# Editing a minibinder against a Deinococcus DUF7352 protein

The starting design was a 94-residue minibinder set against a DUF7352 domain-containing protein from Deinococcus sp. Leaf326.

Target sequence, possibly one domain of the protein: MTPDPHHIQKYQLLVESSLAIPLSPQAEVIFVSITGPQHTPTIWVRVDRADLTPRVQRAFVLVRNGMPFPSSAQYRGTIAGPFRGPDGNFATRHVVEWPR

Starting binder sequence: MILILMIWIADLEKEPPKFFKISKNDSKEDIAKKAASFIRKLVGDDEPMDYYAYIYPADSDDDDLNQTFKLTGMTPSEAIAVIGVLAAGVLANN

Computed backbone of the complex, before any changes:
Amino acid sequence: MTPDPHHIQKYQLLVESSLAIPLSPQAEVIFVSITGPQHTPTIWVRVDRADLTPRVQRAFVLVRNGMPFPSSAQYRGTIAGPFRGPDGNFATRHVVEWPR
Amino acid sequence: MILILMIWIADLEKEPPKFFKISKNDSKEDIAKKAASFIRKLVGDDEPMDYYAYIYPADSDDDDLNQTFKLTGMTPSEAIAVIGVLAAGVLANN
């Protein structure tokens, strides 16, 4: 019997959105950064292919300094700005997972 | 100038916030309508709630421009009207 490998998958986020991503509750956010020429906020998630736990809707919100969020929300990482881009500067954003 | 208005219904802790683009082209009534499109879907007419309105420039990295407003114990109609007034005031001062 050979255990299934882990995989790292990436998911793009919208800067002013709370769109949920269907993920296993066991999937772990391991990195957050900007990707691509549009400087798109992105999360990297470690997924165990053997994980059969049903996927749930997990909401990731990009918060700026001073934005309130519930104490039960989970910090996942910081995308440290500024990044200079063709459409302006990307400010520092903290990736916060909203409670289910 | 484009500002972002974020509304979070704090008593509905598990409901993620909603973001809206606003500008000086928006009257306080236009902004209230945007707020209503989120709040009225989630909160009953007579339910007092706590809300946060958070307003920041869409394309600036200057966090000193970010403004947070807490609205305590308001019905949806009160919160919607107050958010419209507050956001229009922030736009007028920028």

The binder laid its strands across the target loop running from Arg64 to Pro70. One binder loop, residues 13 to 17, followed the target's tail around Trp98, while another, from Ser60 to Asn66, met the target's Arg64 and Asn65.

All structures and outcomes here are model predictions, untested by experiment. Each mutant was built on and compared with the best design so far, the incumbent. Edited residues always belong to the binder.

## Glycine in place of Lys14, glutamine in place of Tyr54

Lys14 lay against the target's Pro99 and Arg100. Tyr54, on the third strand, covered the target's Arg64 and Gly66 to Pro68 and hydrogen-bonded to the Asn65 backbone. The mutant was predicted to be strongly deleterious. Glycine barely reached the tail, and glutamine kept packing only on Met67 while bonding to the Gly66 backbone. Lost coverage at either site could be responsible.

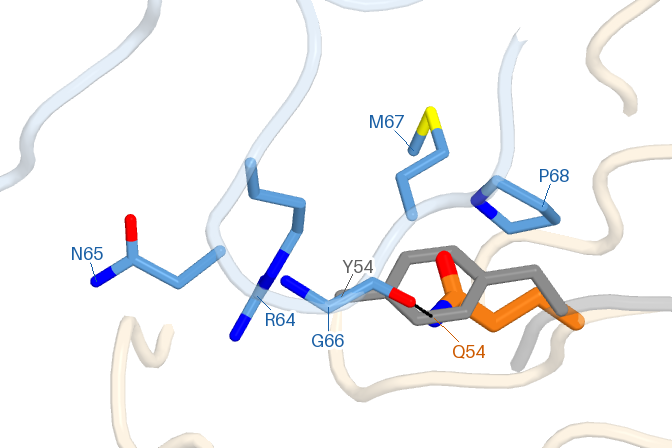
Glutamine in place of Tyr54 near target Arg64 to Pro68, with the old side chain gray, the new one orange and target residues blue. Throughout, dashed lines are the polar contacts of just the one model drawn; the description keeps to bonds found in a majority of the models.

## Phenylalanine in place of Ile4, isoleucine in place of Phe19

Ile4 touched the target's Glu16, and Phe19, on the second strand, sat among target Glu16, Ser17, Val61 and Met67. Predicted binding was sharply reduced. Phe4 met target Val15 instead, and Ile19 retained only Glu16, suggesting that a short, branched side chain could not span the ring's site.

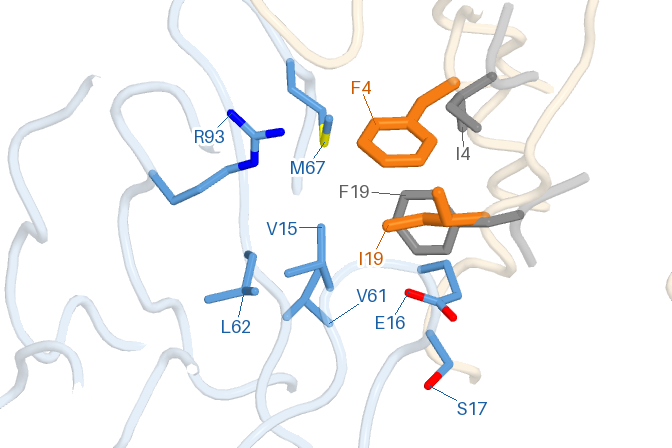
Isoleucine in place of Phe19 and phenylalanine in place of Ile4, with target Glu16, Val61 and Met67.

## Asparagine in place of Glu13, glutamine in place of Pro16, glutamate in place of Tyr54

Glu13 contacted the target's Pro70, Ser72 and Trp98, Pro16 rested on target Ser18 and Trp98, and Tyr54 covered the central loop. Together the edits were computed to be highly unfavorable. Gln16 added contacts, but Asn13 lost the hydrogen bond to Ser72 and Glu54 touched only target Met67. A charge beside that nonpolar side chain may have been costly.

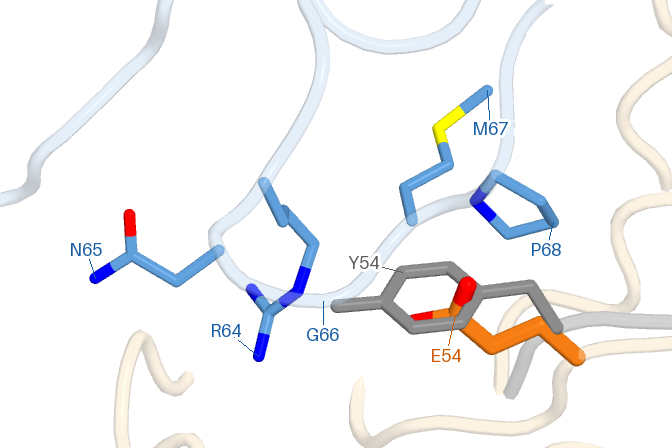
Glutamate in place of Tyr54, with target Arg64 to Pro68.

## Glutamine in place of Ile4, phenylalanine in place of Trp8, aspartate in place of Phe19

Trp8 packed against the target's Pro68, Phe69, Pro70 and Trp98, while Ile4 and Phe19 shared target Glu16. Predicted binding was greatly reduced, and no reliable pose emerged. Shrinking one aromatic anchor while replacing another with an acid near Glu16 plausibly removed too much hydrophobic contact.

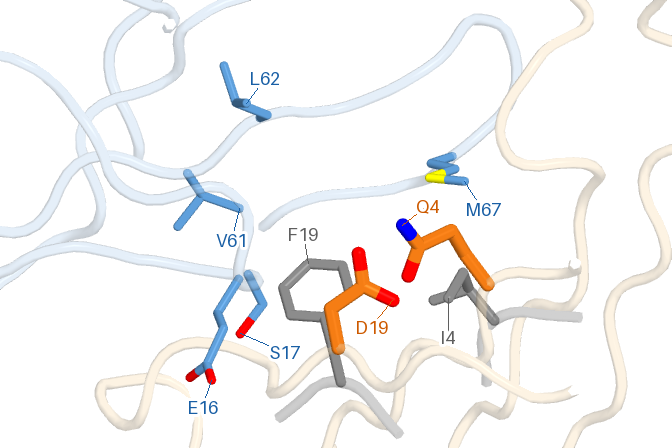
Aspartate in place of Phe19 and glutamine in place of Ile4, with target Glu16, Val61 and Met67.

## Histidine in place of Ser60, tryptophan in place of Asp62

Ser60 bonded through its backbone to the target's Arg64, which Asp62 only grazed. This pair was predicted to be strongly deleterious. His60 kept the backbone bond, and Trp62 added a hydrogen bond to target Asp87. Although a few contacts elsewhere changed, they did not explain so large a loss.

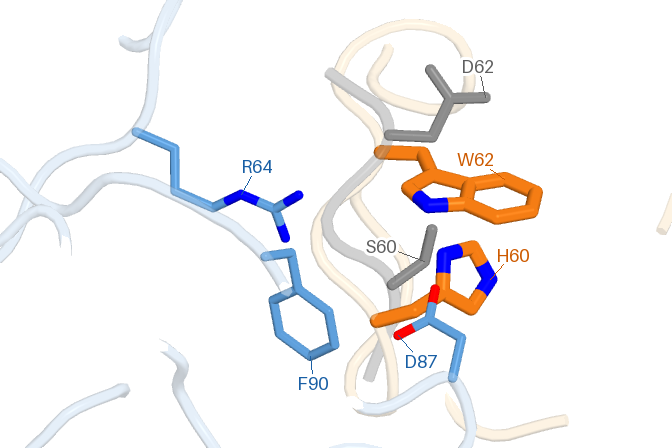
Histidine in place of Ser60 and tryptophan in place of Asp62, with target Arg64, Asp87 and Phe90.

## Phenylalanine in place of Tyr54, glutamate in place of Asp63, aspartate in place of Asn66

All three original residues hydrogen-bonded to the target's Asn65. Tyr54 also covered the surrounding loop, and Asp63 formed a salt bridge with target Arg64. Predicted binding was improved, and this mutant became the incumbent.

Phe54 preserved the packing without a hydroxyl. Glu63 held Asn65 but gave up the salt bridge, while Asp66 and the binder's Asp61 each formed one with Arg64. Better charge pairing around the arginine was a plausible cause, though no edit was tested alone.

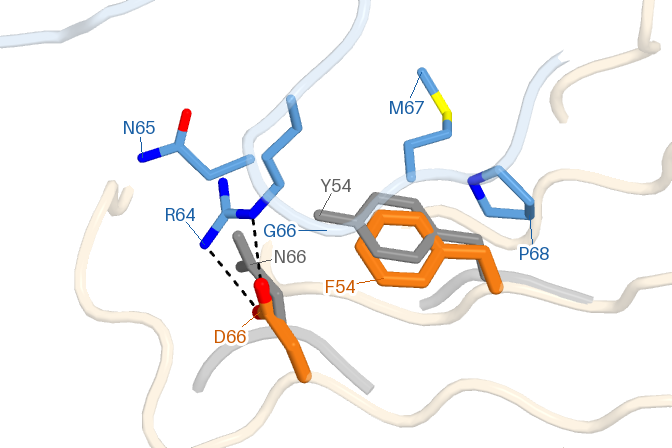
Phenylalanine in place of Tyr54 and aspartate in place of Asn66, with target Arg64 to Pro68.

## Phenylalanine in place of Met6, tyrosine in place of Phe54

Met6, on the first strand, lay on the target's Met67 and Pro68, both of which Phe54 also touched. The edits were computed to be favorable and were carried forward. Phe6 kept methionine's partners, perhaps offering them a broader, more rigid face. Tyr54 regained its bond to the target's Asn65 backbone but packed only on Gly66 and Met67. The gain came even though binder Asp61 lost its salt bridges.

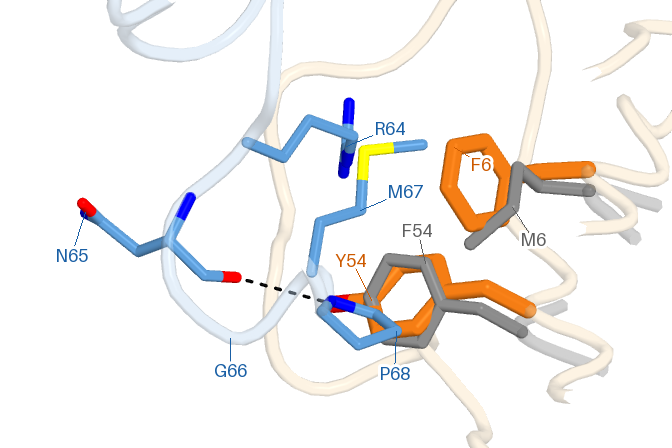
Tyrosine in place of Phe54 and phenylalanine in place of Met6, with target Arg64 to Pro68.

## Arginine in place of Lys14, glutamine in place of Tyr54, asparagine in place of Ser60

Lys14 lay along the target's tail, Tyr54 contacted target Asn65 to Met67, and Ser60 now shared a backbone hydrogen bond with target Asn89. The combination was predicted to be deleterious. Arg14 kept the tail contacts, but Gln54 reached only Met67 and Asn60 lost the backbone bond, making those two the likelier culprits.

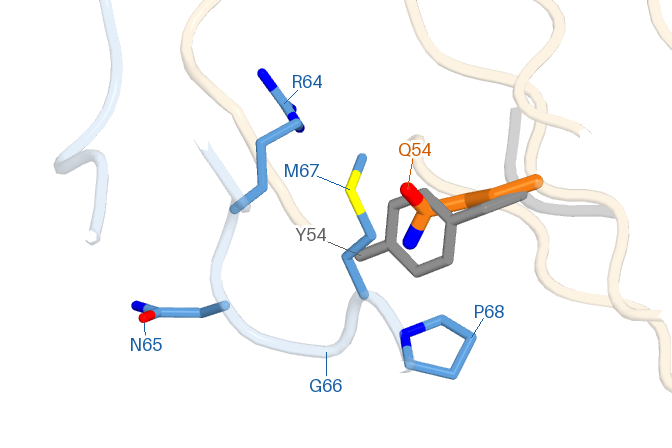
Glutamine in place of Tyr54, with target Arg64 to Pro68.

## Valine in place of Glu63, serine in place of Asp66

Glu63 hydrogen-bonded to the target's Asn65 and touched its Ala91, and Asp66 paired with target Arg64. Predicted binding was severely reduced, with no dependable placement of the binder. Valine has no side-chain hydrogen-bonding group and serine has no charge, so both polar anchors were probably lost at once.

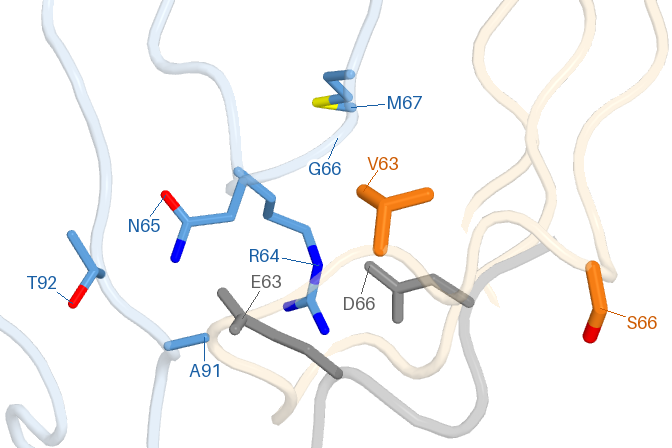
Valine in place of Glu63 and serine in place of Asp66, overlaid on the incumbent's pose, with target Arg64, Asn65 and Ala91.

## Arginine in place of Pro16, lysine in place of Phe19, leucine in place of Glu63

Pro16 rested on the target's Ala59 and Trp98, Phe19 filled the site by target Val61 and Met67, and Glu63 held target Asn65. The mutant was computed to be very unfavorable and found no convincing pose. Two nonpolar contacts had become charged and a polar one had become hydrophobic, and any of these mismatches could have mattered.

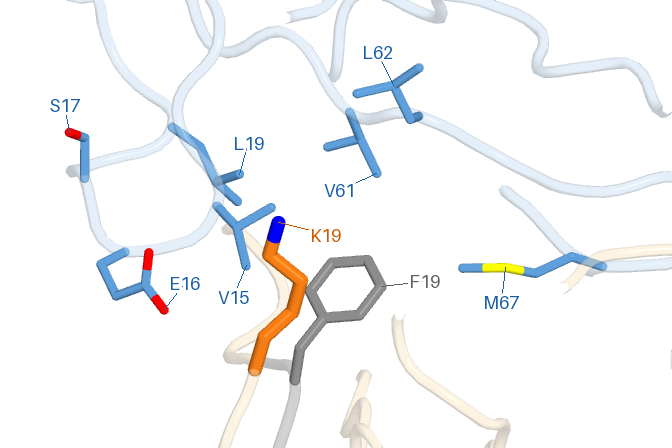
Lysine in place of Phe19, with target Glu16, Val61 and Met67.

## Methionine in place of Tyr56, glutamate in place of Asp59, lysine in place of Glu63

Tyr56 hydrogen-bonded to the target's Glu16 and packed on its Arg64 and Met67. Asp59 skimmed target Asp87 to Asn89, and Glu63 held Asn65. These edits were predicted to be highly deleterious. The binder shifted, Met56 lost Glu16, Glu59 barely met the target, and Lys63 had no stable partner. Placing a positive charge near target Arg64 may have compounded the lost hydrogen bonds.

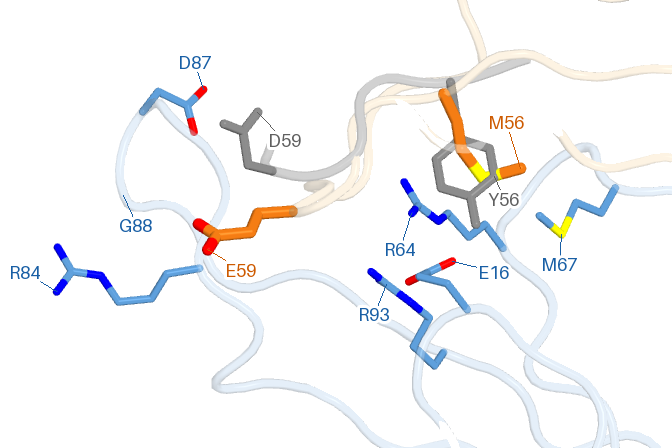
Methionine in place of Tyr56 and glutamate in place of Asp59, with target Glu16, Arg64, Met67 and Asp87.

## Asparagine in place of Asp61, tyrosine in place of Asp66

Asp61 nestled against the target's Pro82 and Asn89 to Ala91, while Asp66 made the salt bridge to target Arg64. Predicted binding was reduced. Asn61 traded its packing for a backbone bond to Arg64, and Tyr66 made no lasting contact. Removing two acids near the arginine likely weakened the electrostatic fit.

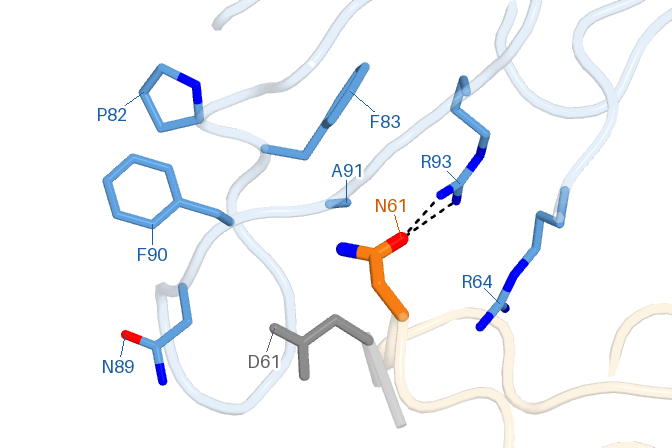
Asparagine in place of Asp61, with target Arg64, Pro82 and Asn89 to Ala91.

## Leucine in place of Phe19, leucine in place of Pro57

Phe19 contacted the target's Glu16, Ser17, Val61 and Met67, whereas Pro57 only brushed target Arg64. The pair was computed to be strongly unfavorable. Neither leucine made much contact, and the binder's Ile4 and Tyr56 both lost their hold on Glu16. Hydrophobicity alone seemed insufficient at position 19, although removing the proline could also have altered the backbone.

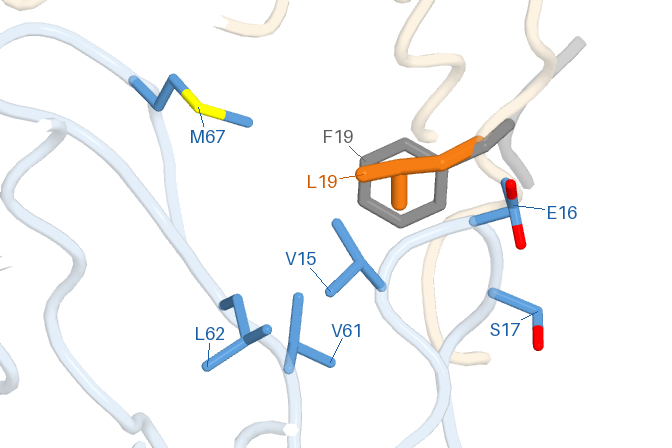
Leucine in place of Phe19, with target Glu16, Ser17, Val61 and Met67.

## Serine in place of Tyr54, lysine in place of Ala58

Tyr54 bonded to the target's Asn65 backbone and packed on its Gly66 and Met67. Ala58 scarcely touched target Phe90. This mutant was predicted to be beneficial and took over as the incumbent.

Neither new side chain did much directly: Ser54 grazed target Met67 and Pro68, and Lys58 grazed target Glu16 and Arg93. Elsewhere, binder Asp61 gained a hydrogen bond to Asn89 and Pro16 regained Ser18, while Phe19 lost Met67. The contacts did not clearly explain the gain, but a ring at position 54 was evidently dispensable here.

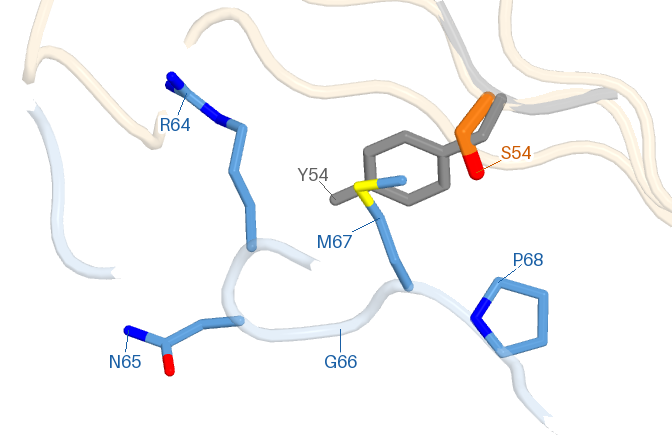
Serine in place of Tyr54, with target Arg64 to Pro68.

## Tyrosine in place of Phe19, lysine in place of Glu63

Phe19 now packed on the target's Glu16, Ser17 and Val61, and Glu63 still held target Asn65. Predicted binding was greatly reduced. Tyr19 kept Val61 but otherwise met target Val15 and Leu19, bonding to the Leu62 backbone, and Lys63 again lacked a steady partner. The hydroxyl may have repositioned the ring, but the charge reversal could equally account for the result.

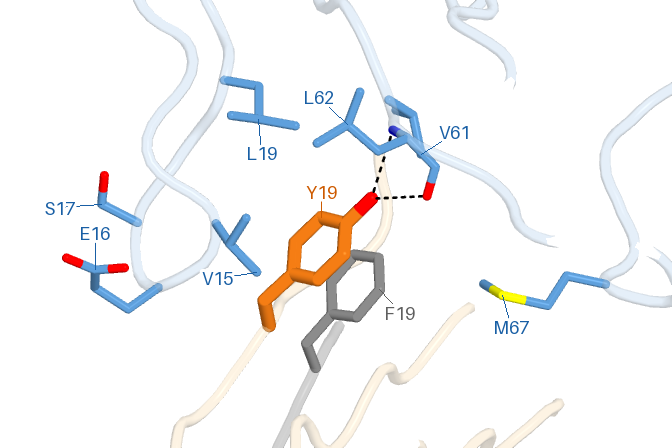
Tyrosine in place of Phe19, with target Val15, Leu19, Val61 and Leu62.

## Methionine in place of Phe6, aspartate in place of Glu63

Phe6 covered the target's Met67 and Pro68, and Glu63 bonded to target Asn65. Restoring these two starting residues was predicted to be strongly deleterious. Met6 barely reached Pro68. Asp63 kept Asn65, but the binder's Asp59 and Ser60 lost their backbone bonds to the target. The shorter acid may have tugged the loop, or Phe6 may have mattered more once the neighboring ring at position 54 was gone.

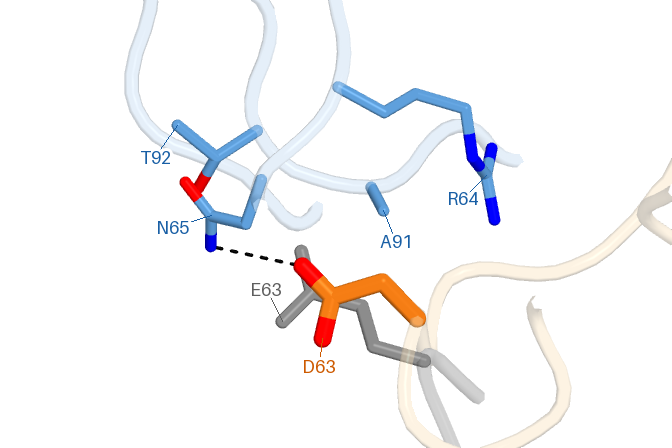
Aspartate in place of Glu63, with target Arg64, Asn65, Ala91 and Thr92.

## Leucine in place of Glu15, histidine in place of Ser60

Both original residues bonded through their backbones, Glu15 to the target's Trp98 and Ser60 to its Arg64. The edits were computed to be unfavorable. Both bonds survived, as backbone bonds often do, but binder Tyr56 lost its hydrogen bond to target Glu16. The edited sites themselves offered no clear explanation.

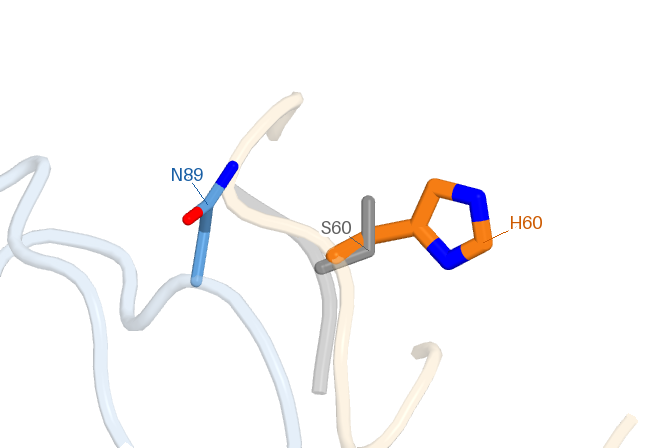
Histidine in place of Ser60, with target Asn89.

## Methionine in place of Glu15, asparagine in place of Asp59, tyrosine in place of Glu63

Glu15 and Asp59 made backbone bonds to the target's Trp98 and Asn89, respectively, with Asp59 also touching target Asp87. Glu63 held target Asn65. Predicted binding was sharply reduced. Met15 kept its bond, but Asn59 barely met the target, and Tyr63 abandoned Asn65 for Arg64 and the Thr92 backbone. Binder Asp61 also lost its bond to Asn89, suggesting that the acidic loop had been unseated.

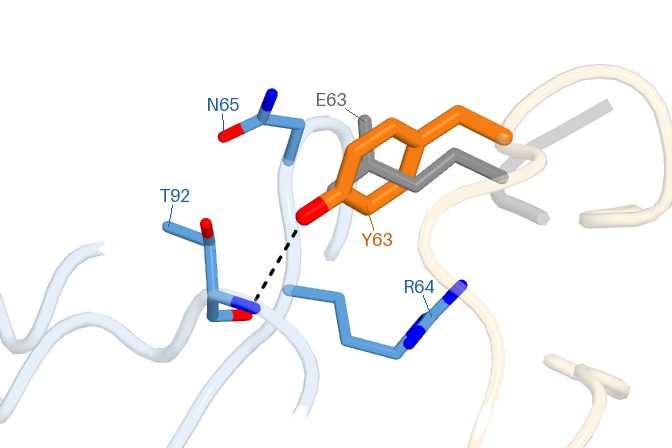
Tyrosine in place of Glu63, with target Arg64, Asn65 and Thr92.

## Glutamine in place of Glu15, lysine in place of Ser54

Glu15 bonded to the target's Trp98 through its backbone, and Ser54 lightly touched target Met67 and Pro68. The mutant was computed to be highly unfavorable. Gln15 kept its bond and Lys54 packed on Met67, but binder Asp59 and Asp61 lost their hydrogen bonds to target Asn89. A long, charged side chain at position 54 may have disturbed the adjoining loop.

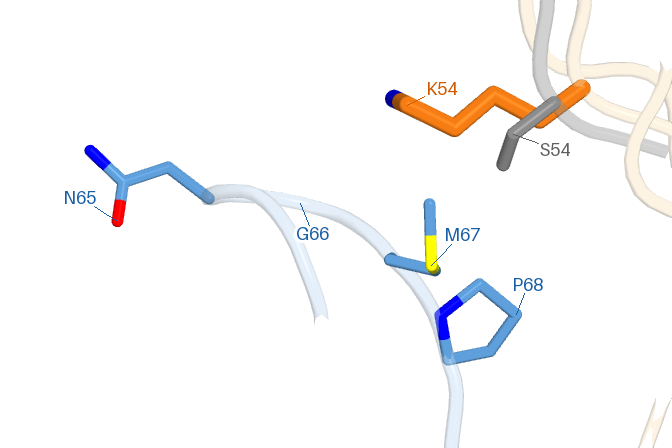
Lysine in place of Ser54, with target Asn65 to Pro68.

## The final design

The best design was the mutant that introduced Ser54 and Lys58. It carried phenylalanine in place of Met6, serine in place of Tyr54, lysine in place of Ala58, glutamate in place of Asp63 and aspartate in place of Asn66. Its predicted binding was greatly improved over the start, and its interface was modelled with confidence.

Final binder sequence: MILILFIWIADLEKEPPKFFKISKNDSKEDIAKKAASFIRKLVGDDEPMDYYASIYPKDSDDEDLDQTFKLTGMTPSEAIAVIGVLAAGVLANN

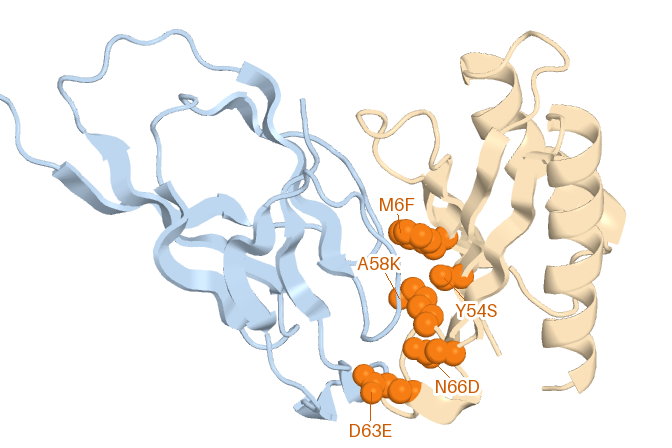
The final complex, with the target pale blue, the binder pale orange and side chains that differ from the start as orange spheres.

## What this target wants from a binder

The predictions favored aromatic side chains over the target's nonpolar patches: Phe6 on Met67 and Pro68, Trp8 between Pro68 and Trp98, and Phe19 against Val61. Every mutant that replaced Phe19 fared much worse, whether with an aliphatic residue, a charged one or tyrosine. Binder Tyr56 added a hydrogen bond to target Glu16, and binder residues 13 to 17 held the target's tail through packing and backbone bonds.

They also favored an acidic binder loop, with Asp59 and Asp61 at target Asn89, Glu63 at Asn65 and Asp66 paired with Arg64. Hydrophobic or positive residues at position 63, and larger ones at position 60, appeared only in poorer mutants. Position 54 accepted a ring or a small serine, whereas long, flexible polar side chains there always accompanied reduced predicted binding. Because every mutant combined edits, these preferences remain inferences from recurring patterns.